Design review of a nanobody against an Actinomycetes DUF2249 domain-containing protein

The target is a DUF2249 domain-containing protein from Actinomycetes: MNLPLVDASKGPSIPTLNASEIPHAVRHGAIHGALGTLNVGESMILIAPHDPLPLLKEVDQREESFTREYLKKEPKEVHIKFTRTA

The starting nanobody, numbered sequentially along its chain, is: QVQLQESGGGLVQAGGSLRLSCAASGRTSGIIIMGWFRQAPGTEREFVAAIVWRGGSTYYADSVKGRFTISIDKAKNTVYLQMNSLKPEDTAVYYCAATGFFPGSSSKTYWGQGTQVTVSS

Predicted structure:
Amino acid sequence: MNLPLVDASKGPSIPTLNASEIPHAVRHGAIHGALGTLNVGESMILIAPHDPLPLLKEVDQREESFTREYLKKEPKEVHIKFTRTA
Amino acid sequence: QVQLQESGGGLVQAGGSLRLSCAASGRTSGIIIMGWFRQAPGTEREFVAAIVWRGGSTYYADSVKGRFTISIDKAKNTVYLQMNSLKPEDTAVYYCAATGFFPGSSSKTYWGQGTQVTVSS
Repeated sequence: MNLPLVDASKGPSIPTLNASEIPHAVRHGAIHGALGTLNVGESMILIAPHDPLPLLKEVDQREESFTREYLKKEPKEVHIKFTRTA
Repeated sequence: QVQLQESGGGLVQAGGSLRLSCAASGRTSGIIIMGWFRQAPGTEREFVAAIVWRGGSTYYADSVKGRFTISIDKAKNTVYLQMNSLKPEDTAVYYCAATGFFPGSSSKTYWGQGTQVTVSS
């Protein structure tokens, strides 16, 4: 049986990873795991309790290329949309 | 929507080995990381080991490095913890954890019921 084409659009349900719901010891690993699921053109949203500058440096070191856009940037709540470009 | 079932716990002498297994079922295609935590009576749950589902990067607590190895069998949706050179200090209930990452919802971490590991002198 052919499965239905998995949603080729990322628009209606961009997957979201909430860092505060992930045990601290594995947060960076989980975020990198989520980024690794993205094909070129796909996006995810990270919700973090602070601007995650150390994580962003790690993302820049990955072989894949991502752009990022702050959807919300408040002192205790940051939403970042990552989009894989290569 | 992810269920986790641990197995492989038991009683073992110090210096011995055990292999824990954790089988995931349900919406397993969204799992991005799986791992093990443990809790001894009167203590907080502590991290032991984790593995990223894609790519296979591993993370270990300092107290278990060199003695424990985490691995996965993707075909069985199962994570393993090989525990060698066991010490009485490793005695705890071991919990499997998995983080799910699904379209249209926030991520969530799922926990198993735990399996007892007892290391005797």

All structures here are computed models, and the binding outcomes are predictions drawn from them, not measurements.

Round 1 makes two CDR3 mutations, P103L and T109V. Binder P103 grazes target S13 and P15, while T109 hydrogen-bonds to the backbone of target E21 and rests on P23. The result is a predicted loss. The pose shifts, L103 finds no lasting contact, V109 only skims target E21, I22 and P23, and binder R54 leaves target G36. Valine lacks threonine's hydroxyl and leucine loosens a loop that proline restrains, so either could be responsible.

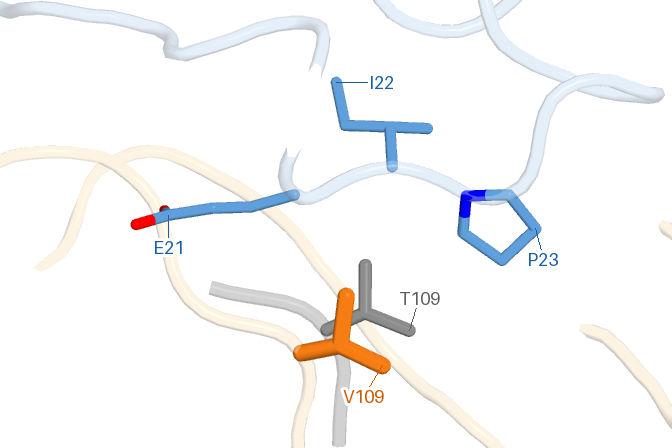
T109V beside target E21, I22 and P23, with the old side chain gray, the new one orange and target residues blue. Only one of the repeated predictions is pictured each time, with dashes for its possible hydrogen bonds; the text follows the consensus of the predictions, so the two can differ.

Round 2 tries V52Y in CDR2, where the valine lies against G29 in a target helix. A large predicted loss follows, and the nanobody has no reliable placement. Glycine lets a partner come very close to the helix, which probably leaves too little room for a tyrosine ring.

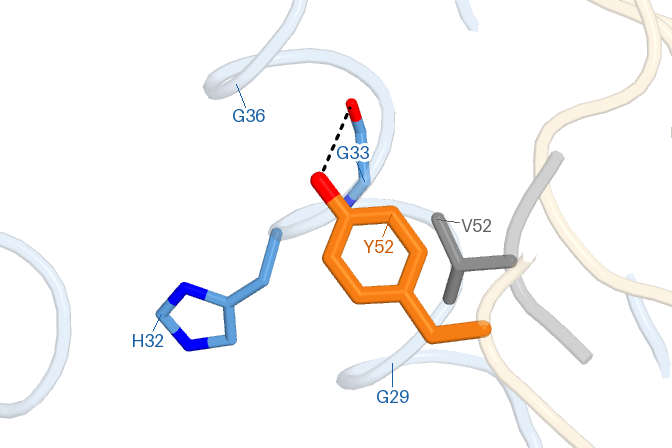
V52Y with target G29, H32, G33 and G36.

In round 3, T99D is paired with F102I in CDR3. Binder T99 contacts target I22, and F102 brushes target P15. The pair brings a large predicted loss and an uncertain pose. Burying a charge against isoleucine is a plausible cost, though the mutations are not separated.

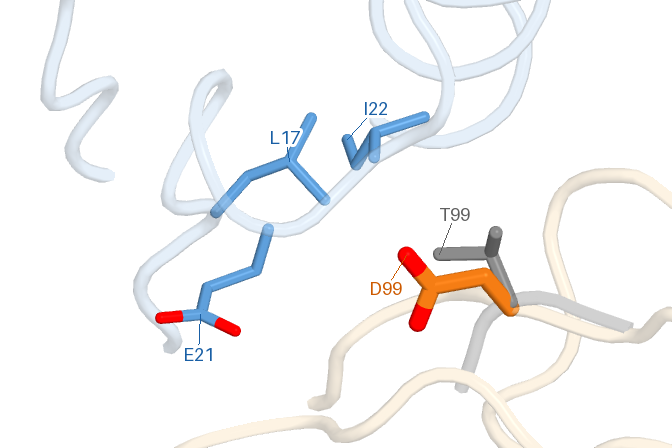
T99D laid onto the parent's pose, with target L17, E21 and I22.

Round 4 combines I32Y in CDR1 with F101V in CDR3. Binder I32 sits on target helix residues A30, G33 and A34, and F101 spans target P15, T16, L17, A34 and M44. The predicted loss is large, with no dependable complex. Tyrosine may crowd the helix, while valine may underfill the largely hydrophobic patch beside it.

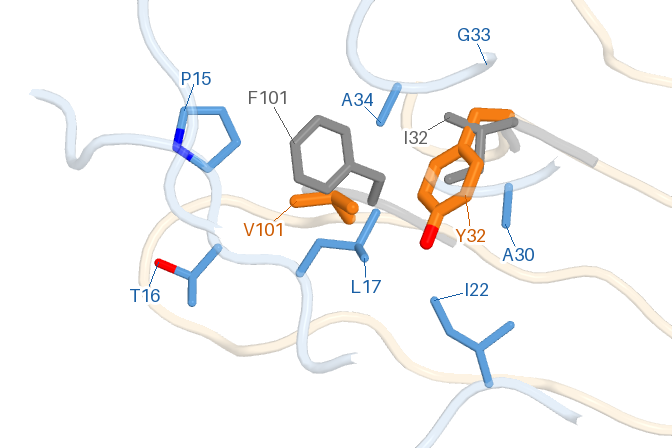
F101V and I32Y with target P15, T16, L17, I22, A30, G33 and A34.

Round 5 changes the same phenylalanine with F101L and adds I33G in CDR1, where the isoleucine covers target V26, G29 and A30. This gives a large predicted loss, and the binding mode is unresolved. Both mutations remove nonpolar surface, which likely weakens the fit.

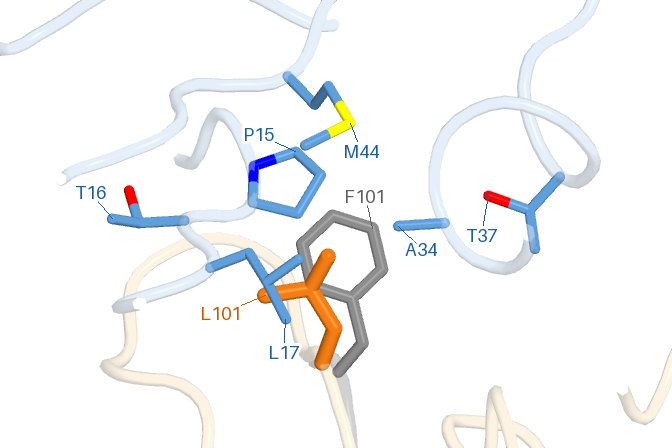
F101L laid onto the parent's pose, with target P15, T16, L17, A34, T37 and M44.

S106T and S107P, both in CDR3, make up round 6. Binder S106 lightly touches target T16 and N18. S107 lies against target L17, shares a backbone hydrogen bond with T16 and also bonds to the backbone of N18. The outcome is a large predicted loss without a settled pose. Proline is the likelier cause, since it has neither an amide hydrogen nor a hydroxyl to offer this target strand.

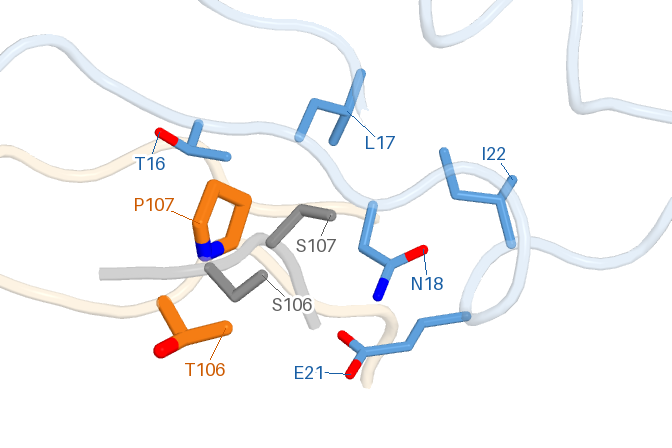
S107P and S106T with target T16, L17, N18, E21 and I22.

Round 7 puts I32L at the contact with target A30, G33 and A34, and S107R at the contact with the T16 to N18 strand. Again there is a large predicted loss and no trustworthy placement. Arginine may be too long for the serine's site, and leucine's different branching may suit the helix less well.

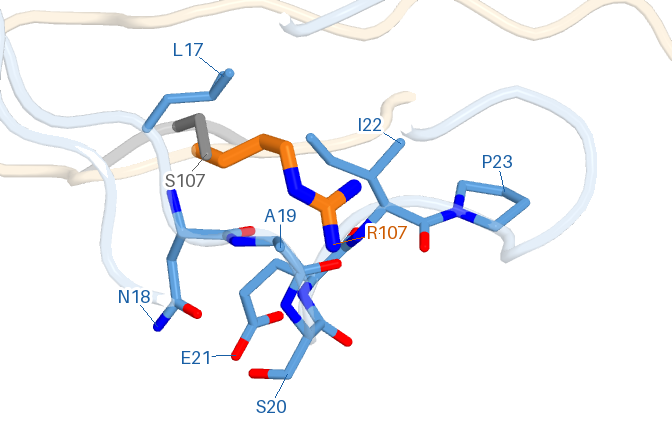
S107R laid onto the parent's pose, with target L17, N18, A19, S20, E21, I22 and P23.

Round 8 tests F102K and S105A, at CDR3 positions that just reach target P15 and T16, respectively. Together they yield a predicted gain, and this variant becomes the parent. K102 and A105 keep the same faint contacts, so the interface does not explain the gain, and neither mutation can be credited alone.

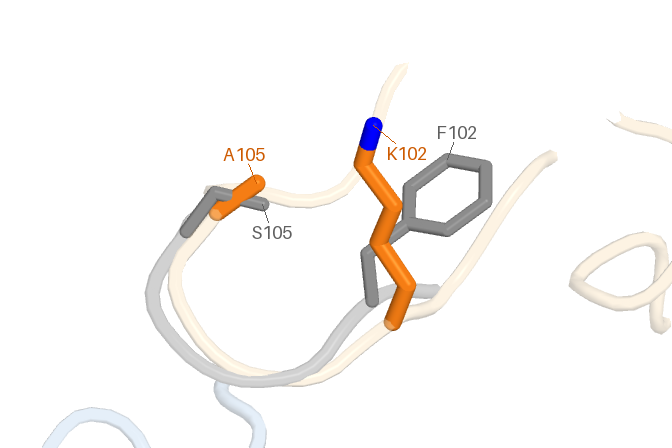
S105A and F102K, with no target residue close enough to be drawn.

Round 9 makes R54H in CDR2, where arginine leans on target G36 and hydrogen-bonds to its backbone. It comes out as a predicted loss. H54 contacts target T37 instead, and binder G104 picks up a hydrogen bond to target S13. The shorter histidine probably cannot match arginine's reach at this end of the helix.

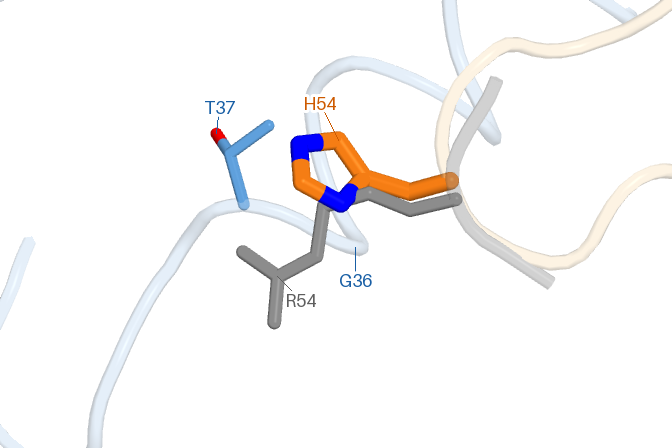
R54H with target G36 and T37.

Round 10 takes I32Y alone, replacing the isoleucine over target A30, G33 and A34. The predicted loss is large, and no reliable pose emerges. Tyrosine here is therefore damaging even without F101V, probably because these small helix residues need a compact partner.

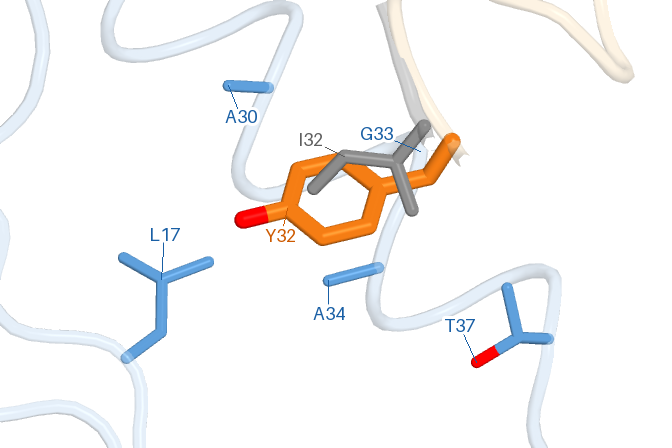
I32Y with target L17, A30, G33, A34 and T37.

Round 11 joins A50V in CDR2 to P103L. Binder A50 grazes target V26, and P103 now rests on target S13. A large predicted loss results. V50 meets target V26 more fully, L103 has no stable contact, and the pose moves. Binder V52 gains target V26 and A30, and Y59 gains P23, but binder I33, F37 and F47 lose target G29, P23 and A25, respectively. Both P103L variants shift, suggesting that proline holds CDR3 in shape, although valine could also wedge the surfaces apart.

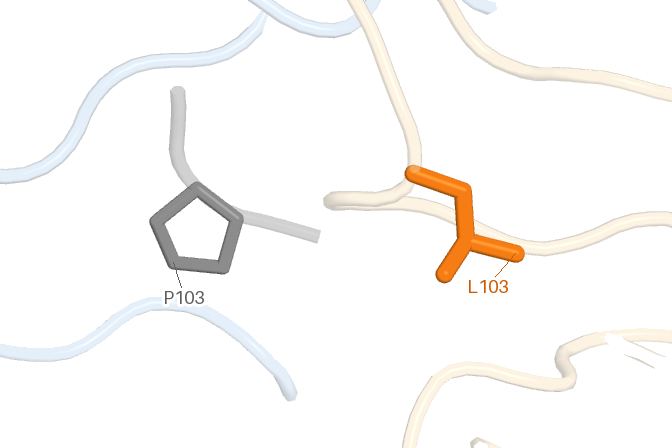
P103L with the parent laid onto the new pose and no target residue close enough to be drawn.

Round 12 alters CDR2 with A50L and R54I, at the light contact with target V26 and the hydrogen bond to target G36. This produces a large predicted loss and leaves the placement in doubt. Leucine may overfill the alanine's space, and isoleucine's side chain cannot hydrogen-bond.

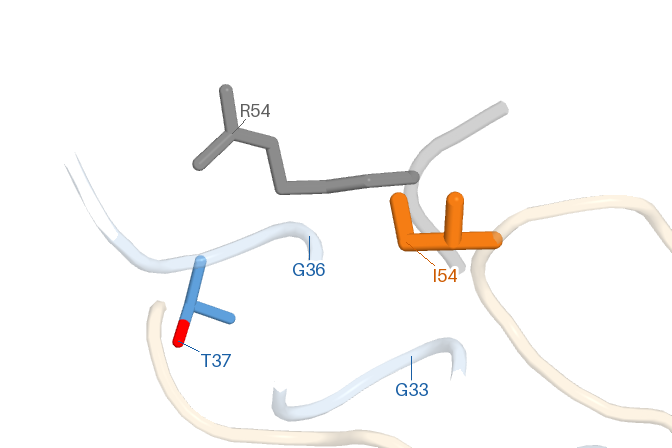
R54I with target G33, G36 and T37.

Round 13 isolates F101L, replacing the ring that spans target P15, T16, L17, A34 and M44. The outcome is a predicted loss. Leucine keeps target P15, L17 and A34 but gives up T16 and M44, and a new backbone hydrogen bond from binder A105 to target T16 does not compensate. The patch seems to need the ring's breadth as well as its hydrophobicity.

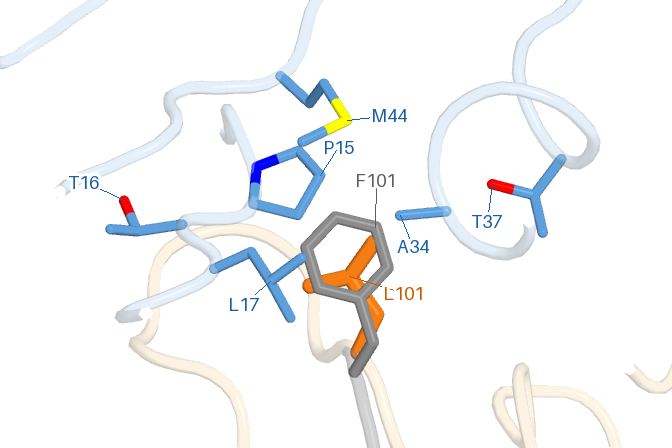
F101L with target P15, T16, L17, A34, T37 and M44.

Round 14 combines I33L and S107A. In this parent, binder I33 touches target G29 and A30, while S107 touches target L17 and bonds to the N18 backbone. Conservative as they look, the mutations give a large predicted loss with no clear binding mode. The missing hydroxyl, the altered branching against the helix, or both may be to blame.

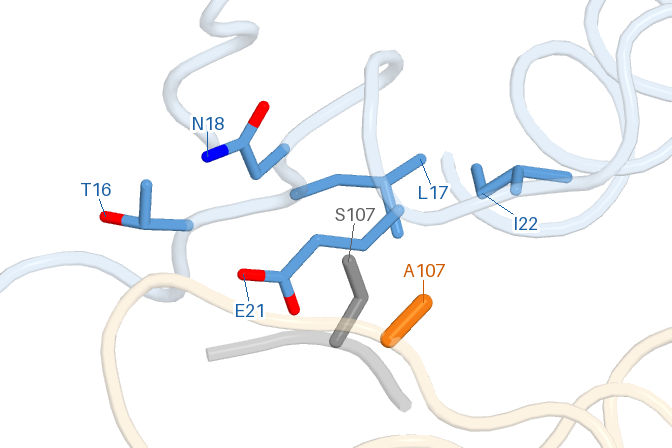
S107A with target T16, L17, N18, E21 and I22.

Round 15 introduces A105M, where alanine skims target T16, and S107H, at the contact with target L17 and N18. The predicted loss is large. M105 reaches target S13 and P15 and pairs with the T16 backbone, while H107 keeps the N18 bond and touches target L17, N18, E21 and I22. However, binder F101 loses target T16 and M44, and T109 loses its bond to target E21. The bulkier residues appear to gain contacts by displacing more valuable ones.

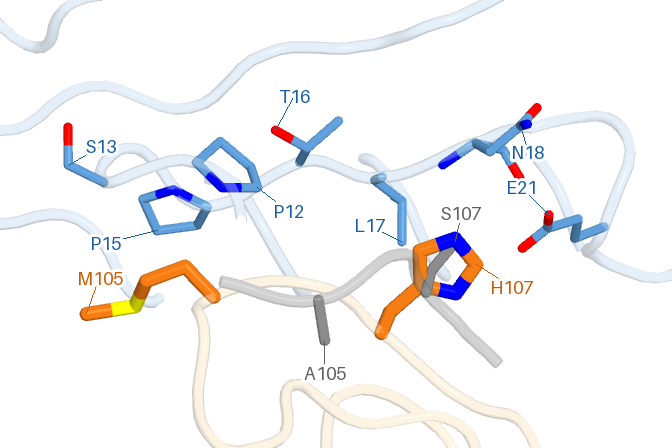
S107H and A105M with target P12, S13, P15, T16, L17, N18 and E21.

Round 16 makes S106I, at a serine in faint contact with target T16 and E21. A predicted gain makes this the new parent. I106 settles against target T16, and binder G104 and A105 form backbone hydrogen bonds with target S13 and T16, respectively. Beta-branched isoleucine favors an extended backbone, so it may align CDR3 with the target strand while covering the threonine's methyl group.

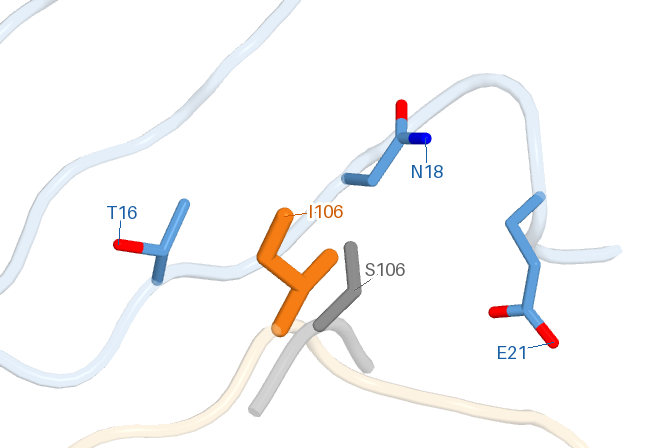
S106I with target T16, N18 and E21.

Round 17 pairs V52A, opposite target G29, with F101L on the patch running from target P15 to M44. There is a large predicted loss. A52 only brushes target G33, and L101 keeps target P15, T16 and L17 but misses A34 and M44. F101L alone cost less in an earlier parent, which suggests that shrinking V52 adds to the damage.

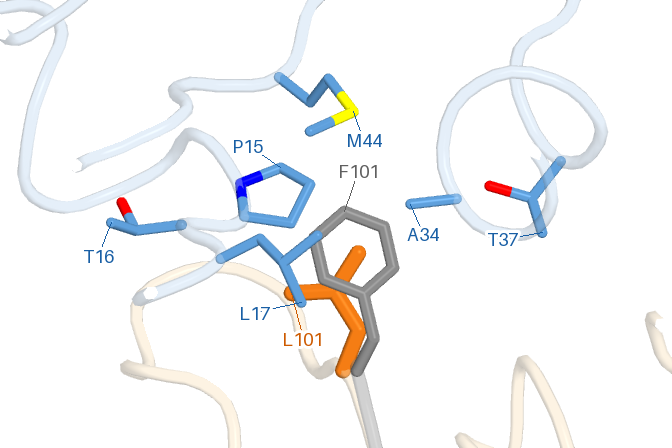
F101L, here accompanying V52A, with target P15, T16, L17, A34, T37 and M44.

Round 18 applies T99V, where threonine contacts target I22, and K102F, which restores the original phenylalanine at the glancing contact with target P15. The pair delivers a predicted gain and is carried forward. Both contacts stay as they were. Valine offers a methyl in place of a hydroxyl, plausibly a better match for isoleucine, but the contribution of K102F is not separated.

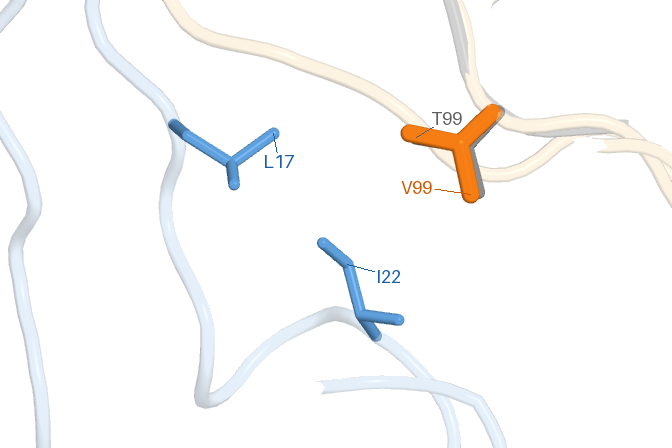
T99V with target L17 and I22.

Round 19 combines F101L, on the hydrophobic patch, with I106G, which removes the side chain lying against target T16. A predicted loss leaves the parent in place. L101 misses target M44, G106 hardly reaches target T16, and the hydrogen bonds from binder A105 to target T16 and from binder T109 to target E21 disappear. A smaller anchor and a more flexible loop could both contribute.

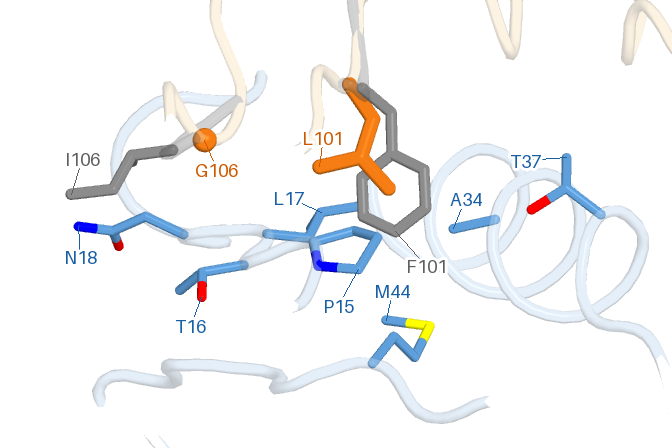
F101L and I106G with target P15, T16, L17, N18, A34, T37 and M44.

The best design comes from round 18. It carries T99V, S105A and S106I, has a confidently modeled interface and shows a large predicted gain over the start: QVQLQESGGGLVQAGGSLRLSCAASGRTSGIIIMGWFRQAPGTEREFVAAIVWRGGSTYYADSVKGRFTISIDKAKNTVYLQMNSLKPEDTAVYYCAAVGFFPGAISKTYWGQGTQVTVSS

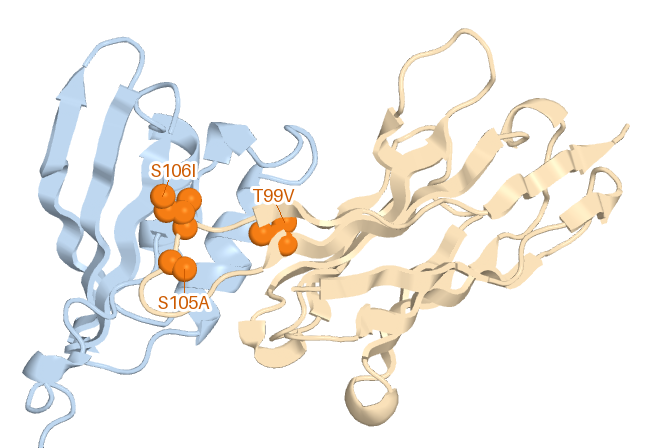
The final complex, with the target pale blue, the binder pale orange and side chains that differ from the start as orange spheres.

The predictions favor a CDR3 that anchors on the target's hydrophobic patch and follows its strand. Binder F101 suits the patch formed by target P15, T16, L17, A34 and M44, and every variant with a smaller residue there is a predicted loss. Isoleucine at binder 106 suits target T16, and valine at 99 fits against target I22. Binder G104, A105 and S107 supply backbone hydrogen bonds to target S13 and T16, though new bonds there do not guarantee a gain. Small hydroxyl residues at binder 107 and 109 serve target N18 and E21. These and P103 look worth keeping, although they were only replaced alongside other mutations. Binder 102 stays peripheral as either phenylalanine or lysine.

Against the target helix around G29, A30, G33 and A34, the predictions favor compact branched side chains at binder I32, I33 and V52. Arginine at binder 54 is preferred to histidine, even though it ends up against target T37 without its G36 bond. Framework F37 and W111 cover target P23, F47 covers A25 and V26, and Y59 in CDR2 meets G29, but none of these is tested by mutation. The clearest things to avoid are tyrosine at binder 32 or 52 and a smaller side chain at 101. Paired mutations also argue, less firmly, against a charge at 99, extra bulk at 50 or 107, and trimming 33, 52 or 106.